Designing a nanobody against a Bacillales anti-sigma factor antagonist

The target is an anti-sigma factor antagonist from Bacillales: MEQKTAALQVTEKDSYVILGFSGHLQYGSMEELKKRLQSILQKEDSSFILDMSKVQNIDSTGFGLIVNFAKKVSLKKEKIVIIIVDDFVRKLFSISQCDRIFPIVDSEAAAFKMLQHHVETELTVDEY

The starting nanobody, numbered sequentially along its chain: DVQLQESGGGSVQAGGSLTLSCTASGLNVDRYFNGWYRQAPGKERELIATIPSPRFTAYKDSVQGRFIITRDNTGDNTKSTVTLQMNRLKPEDTAVYYCNTLDLFTGENTWGQGTRVTVSS

Predicted structure:
């Protein structure tokens, strides 16, 4: 059965947390996901793997949510790695140049290796 | 907040063309992704074209090669015009088309009110 909603599966490991996203990260489907991610940010001082390998569709609202979460983790000086296997999703990250900020890999094994050797990206200083 | 003004919708016959325009205004428009979504009758709203910067575009397969998104930012960095040129239109392109901006600093999306495109066979 194809999902029309976004779903999140949280897997806690000793030194990092895997956030497994699935379904449709798109307009009208993400309110619950947003709340869960905000709660996770407040509770967890941990490194993250964002596994997007089961995401069926993503738009700018879903993209914005992922980038917002990843930036907040980076502001805490924690490591983050994103798993993307779908060509369209990888193209979105490449076009936005977010792949220059966040490590993007195509498997869980590669994500774990990258997490062990992650070079912290520069944080943007927000001057408004 | 970003303010959006859409224009360009209407009715055409299959094989025709339409140009949609969206002007975004607000502070520091360089930090915004721009895109076009559409919602066909009975379907969910979907992203069909995005232009994260003037040199980078991405399209859904269903419109690739027929639709062209472009973006022109003004020199004062407070206005951006995003254009969707829609060529070789098909009846399945009938939908309400929405301009969208994403603020990369906040993750907030802003939407136009929509413009209707009807393609008759």
């Amino acid at each position: 059965m194809e999902q029309k909603t976004a779903a999140l599966q949280v897997t806690e490991k000793d030194s990092y947390v895997i956030l497994g996203f699935s379904g449709h990260l798109q307009y009208g489907s993400m309110e619950e996901l947003k709340k869960r991610l905000q709660s996770i940010l407040q509770k967890e001082d941990s490194s993250f793997i964002l596994d997007m390998s089961k995401v069926q569709n993503i738009d700018s609202t879903g993209f914005g949510l992922i980038v917002n979460f990843a930036k907040k983790v980076s502001l805490k000086k924690e490591k983050i790695v994103i798993i993307i296997v779908d060509d369209f999703v990888r193209k979105l990250f490449s076009i936005s140049q977010c792949d220059r900020i966040f490590p993007i890999v195509d498997s869980e094994a590669a994500a774990f290796k990258m997490l062990q050797h992650h070079v912290e990206t520069e944080l943007t200083v927000d001057e408004y | 907040d970003v303010q959006l003004q859409e224009s360009g919708g209407g009715s055409v016959q299959a094989g025709g063309s339409l140009t949609l325009s969206c002007t975004a205004s607000g502070l520091n428009v360089d930090r915004y992704f721009n895109g076009w979504y559409r919602q066909a009758p009975g379907k969910e709203r979907e992203l069909i074209a995005t232009i994260p910067s003037p040199r980078f575009t991405a399209y859904k397969d269903s419109v690739q090669g027929r639709f062209i998104i472009t973006r022109d930012n003004t020199g004062d960095n407070t206005k951006s015009t995003v254009t969707l040129q829609m060529n070789r239109l098909k009846p399945e392109d009938t939908a309400v088309y929405y301009c969208n901006t994403l603020d990369l600093f906040t993750g907030e999306n802003t939407w136009g009110q929509g413009t209707r495109v009807t393609v008759s066979s």

All structures and outcomes here are computational predictions, not experimental measurements.

1. What happens with T57P+G107F, when T57 in CDR2 has no steady target contact and G107 in CDR3 only grazes the target's G64 and N68? The design ranks lower than the start, which is kept. No reliable binding pose emerges, so contacts cannot explain why. Proline may restrict the CDR2 backbone, but either change could be responsible.

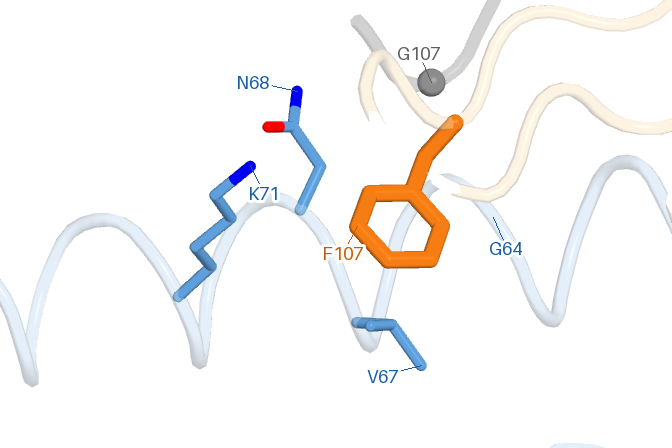
G107F near the target's G64, V67, N68 and K71, with the old side chain gray, the new one orange and target residues blue. Throughout, dashed lines are the polar contacts of just the one model drawn; only those that persist from model to model count as bonds in the text.

2. How does F33H+L102H fare, given that F33 in CDR1 rests against the target's F63 and S96, and L102 in CDR3 against its S60, F63 and G64? The calculation disfavors it, and the start stays. Again the pose is uncertain. Both original side chains meet the target's F63, a nonpolar surface that probably suits polar histidine less well.

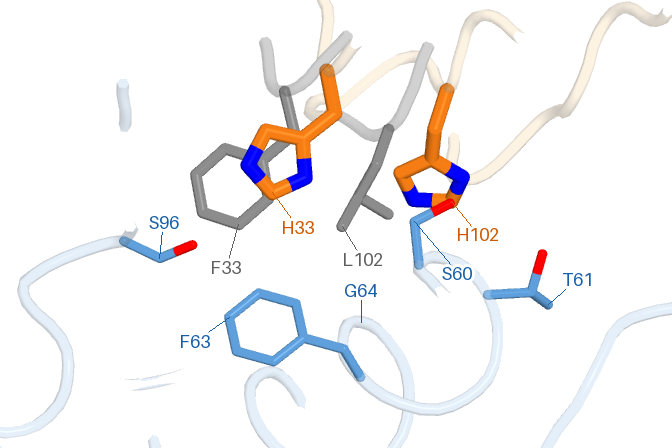
F33H and L102H beside the target's S60, F63, G64 and S96.

3. In CDR2, P52 touches the target's I95; in CDR3, F105 has no steady partner and G107 skims the target's G64 and N68. What does P52A+F105D+G107F do? It is predicted to strengthen binding and becomes the best design so far. F107 lies against the target's F63, G64, V67, K71 and C98, while A52 and D105 make only light contact. The ring plausibly covers surface that glycine left bare, though it shares the credit. G107F was also in design 1, so its companions matter.

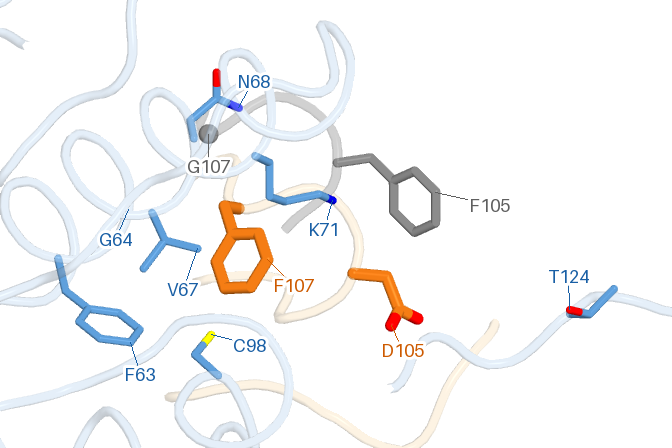
G107F and F105D with the target's F63, G64, V67, N68, K71 and C98.

4. The binder's F33 now contacts the target's F63, L92, I95 and S96, and its F56 in CDR2 contacts F88, K91 and I95. What if both shrink, in F33L+F56A? The modelled interface improves, and both changes are carried forward. Each new residue keeps only I95. Elsewhere, the binder's A58 reaches the target's K91, and framework E44 touches the target's K4 and hydrogen-bonds to its Q26. Less bulk may let the whole nanobody settle better.

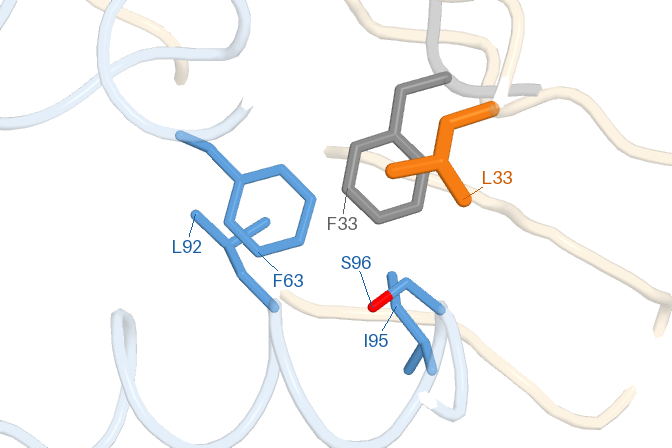
F33L facing the target's F63, L92, I95 and S96.

5. What about A58R+D105G, where A58 in CDR2 sits against the target's F88 and K91, and D105 brushes its K71? This is computed to be unfavorable and is dropped. R58 forms a salt bridge with the target's D86, but G105 has no steady contact and the pose shifts. Framework Y37 loses its hydrogen bonds to the target's S60, and E44 leaves the target's K4. These losses seem to outweigh the new charge pair.

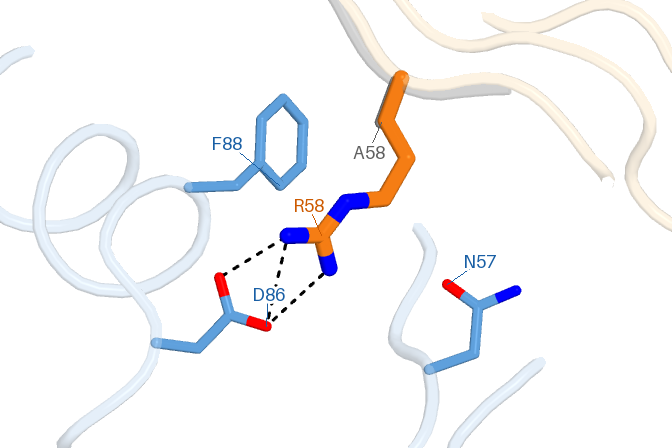
A58R near the target's N57, D86 and F88, with the old binder laid onto the new pose.

6. The binder's A52 and A56 both touch the target's I95. How does A52W+A56G, enlarging one and trimming the other, compare? It ranks far lower and is discarded. W52 reaches the target's K91 as well as I95, but G56 loses contact. The binder's T50 also leaves I95, and its K60 leaves the target's F88. Tryptophan may hold CDR2 away from the surface, while glycine may loosen the loop.

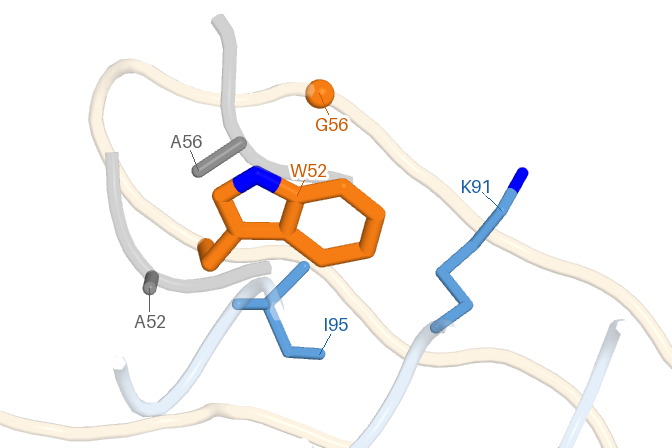
A52W and A56G beside the target's K91 and I95.

7. What follows from A56S+N109S, with A56 on the target's I95, and N109 in CDR3 hydrogen-bonding to the target's S60 and touching its T61? Binding is predicted to weaken, so neither change stays. S56 still meets I95 and S109 keeps the bond to S60, but the T61 contact disappears. The shorter side chain at 109 probably covers less surface, and a hydroxyl is a poor match for isoleucine.

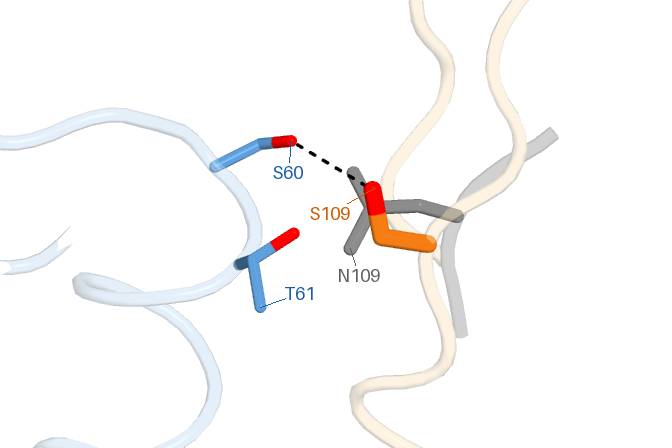
N109S next to the target's S60 and T61.

8. T50 in CDR2 lies against the target's L92 and I95, and D105 is just within reach of its K71. Where does T50F+D105E rank? It falls below the best design so far and is set aside. F50 adds the target's F88 to its partners and E105 makes a backbone hydrogen bond to K71, while the binder's F107 leaves the target's N68 and gains C98. These mostly promising contacts do not explain the decline.

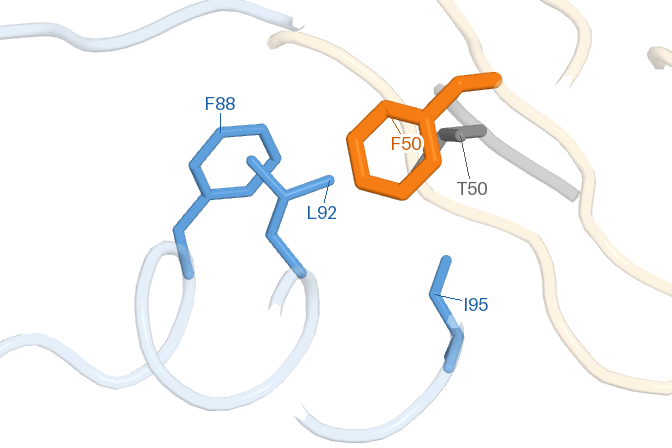
T50F among the target's F88, L92 and I95.

9. How does the interface respond to A52G+L102F, when A52 rests on the target's I95 and L102 on its S60 and F63? The modelled interface deteriorates, and the pair is dropped. G52 hardly reaches I95. F102 adds the target's G64, and the binder's N109 gains a hydrogen bond to the target's T61, but N100 in CDR3 loses its bond to S60. The ring may disturb that polar contact, while glycine gives up a useful methyl group.

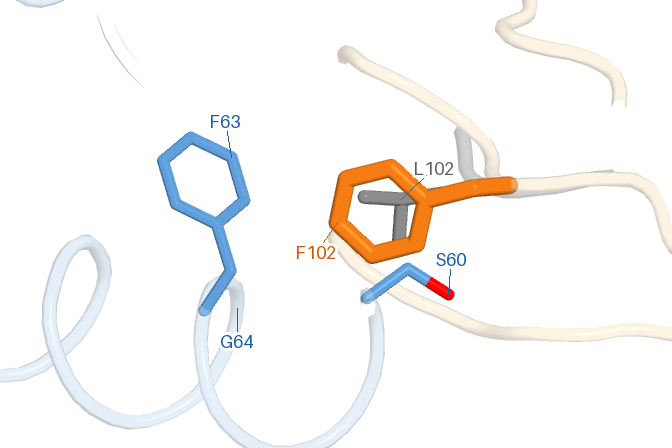
L102F against the target's S60, F63 and G64.

10. What comes of V29S+T57S, when V29 in CDR1 has no steady contact and T57 only skims the target's K91 and I95? The calculation favors it, making it the best design so far. The serines contact the target no more than their predecessors did. The binder's D105 gains a backbone hydrogen bond to the target's K71, while its T50 leaves I95. Any benefit is probably indirect, perhaps through loop shape.

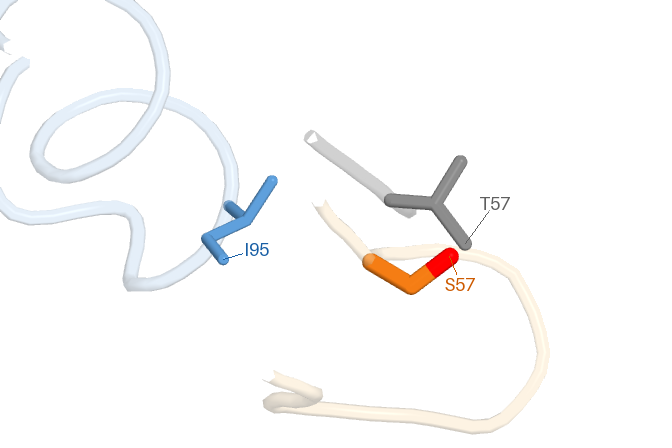
T57S near the target's I95.

11. The binder's L33 now touches the target's F63 and I95, and its N109 touches T61. What is the effect of L33F+N109R? It is strongly disfavored by the calculation and is discarded. With no dependable pose, the cause remains open. Phenylalanine at 33 was compatible with a pose earlier, which casts some suspicion on the long, charged arginine beside the target's T61.

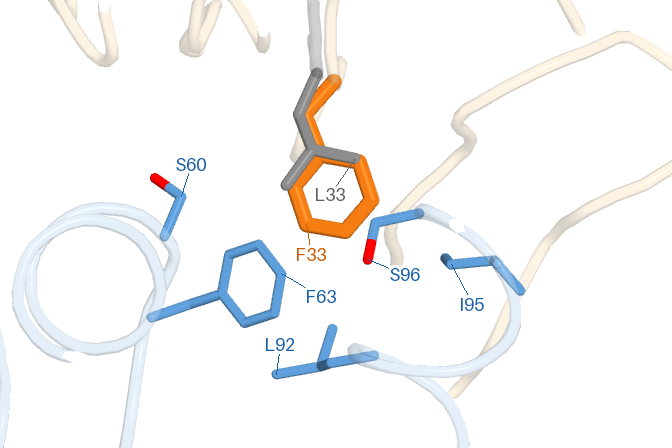
L33F with the target's S60, F63, L92, I95 and S96.

12. And what of D30S+L33M in CDR1, where D30 has no steady partner and L33 meets the target's F63 and I95? This is computed to be favorable and becomes the best design so far. M33 keeps both partners, and S30 has none. The binder's R31 now hydrogen-bonds to the backbone of the target's S96, and L104 in CDR3 settles against that same residue. Flexible methionine may fit more easily, or removing the neighboring negative charge may free R31.

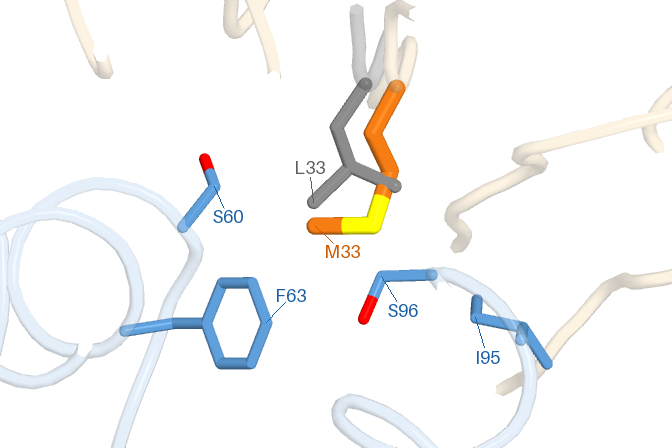
L33M beside the target's S60, F63, I95 and S96.

13. The binder's S57 grazes the target's K91 and I95, while its F107 covers G64, V67 and N68. What happens if they trade side chains, in S57F+F107S? The ranking is essentially unchanged, and design 12 is kept. F57 touches just as lightly. S107 loses V67 but keeps the other partners and hydrogen-bonds to the backbone of G64, and the binder's L104 gains a backbone bond to the target's K71. Polar contacts apparently can make up for the ring.

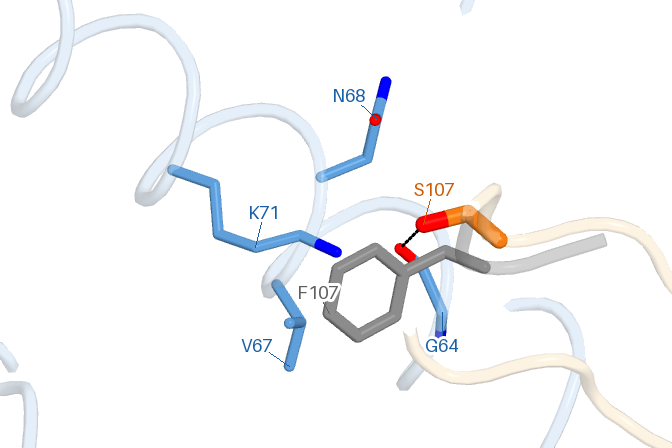
F107S by the target's G64, V67, N68 and K71.

14. How does S57K+L104P do, with S57 at the edge of the target's K91 and I95, and L104 against its S96? Binding is predicted to weaken greatly, and the changes are dropped. Neither new residue holds a steady contact. The binder's R31 loses its bond to S96, and its L102 leaves the target's G64. Proline may reshape CDR3 besides removing leucine's contact, and lysine may be repelled by the target's K91.

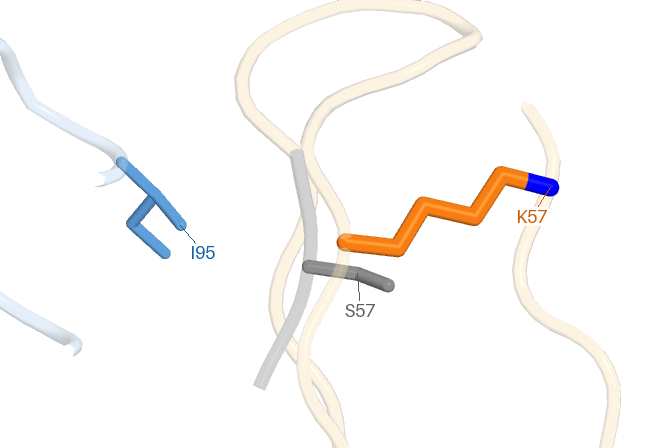
S57K near the target's I95.

15. What does A52L+L104T bring, given A52 on the target's I95 and L104 on its S96? The modelled interface deteriorates sharply, so design 12 stays. L52 only brushes I95 and S96, T104 barely reaches the target's K71, and the binder's R31 again loses its bond. Both replacements of L104 coincide with that loss, suggesting that leucine supports this corner. Position 52 may also have little room beyond a methyl group.

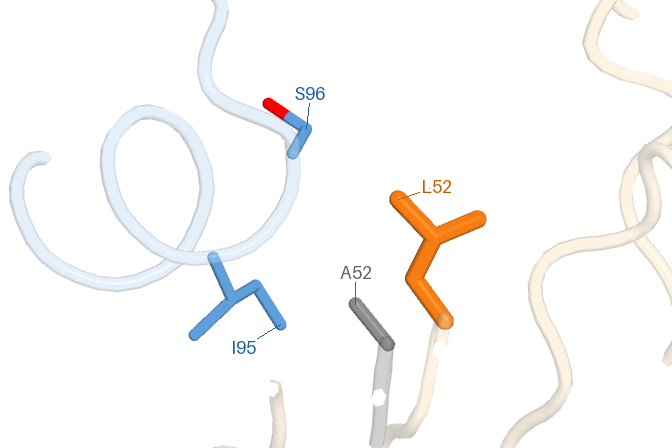
A52L beside the target's I95 and S96.

16. The binder's S57 skims the target's K91 and I95, its F107 lies on G64, V67 and N68, and its N109 touches T61. How does S57K+F107V+N109D compare? It ranks far lower and is not kept. K57 stays peripheral and D109 hydrogen-bonds to T61. V107 loses V67 without forming the bond serine made, and the binder's L102 leaves the target's G64. Looser CDR3 packing and the added charges may all contribute.

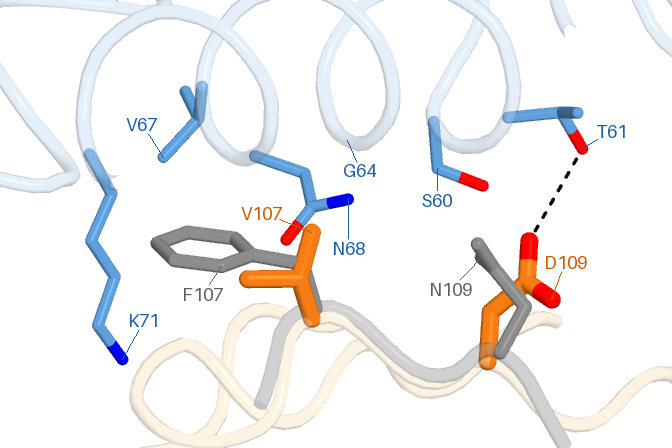
F107V and N109D with the target's S60, T61, G64, V67, N68 and K71.

The best overall is design 12, which ranks far above the start and has a confidently predicted interface. It carries V29S+D30S+F33M+P52A+F56A+T57S+F105D+G107F.

Its sequence is: DVQLQESGGGSVQAGGSLTLSCTASGLNSSRYMNGWYRQAPGKERELIATIASPRASAYKDSVQGRFIITRDNTGDNTKSTVTLQMNRLKPEDTAVYYCNTLDLDTFENTWGQGTRVTVSS

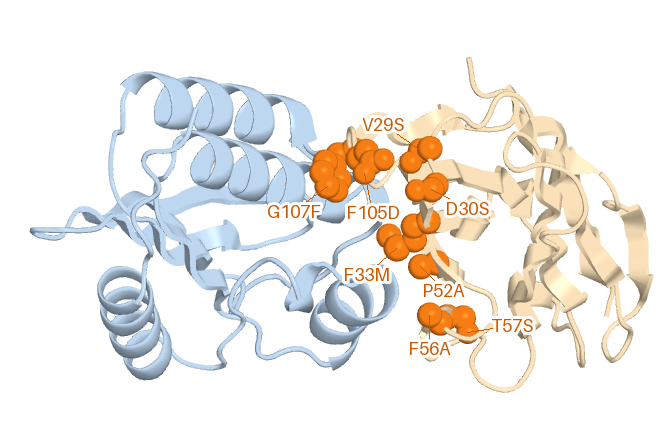
The whole final complex, with the target pale blue, the binder pale orange and side chains that differ from the start as orange spheres.

The predictions favor a binder that combines polar anchors with modest nonpolar side chains. The binder's Y37 and N100 hydrogen-bond to the target's S60, and its R31 to the backbone of S96. Framework R45 and W111 cover the target's Y27, while L47 meets its D59 and F88. Around the target's F63, I95 and S96, the calculation prefers methionine at binder position 33, alanine at 52 and 56, and leucine at 102 and 104. Near the target's G64 and N68, position 107 can apparently use either a phenylalanine ring or a hydrogen-bonding serine. Aspartate at 105 and asparagine at 109 outrank the alternatives tried.

Since the changes always came in groups, the cautions are inferences too. The predictions argue against bulk or glycine at 52, proline or lysine at 57, histidine facing the target's F63, and replacing L104. They also disfavor gaining a salt bridge or extra packing at the cost of the hydrogen bonds to the target's S60.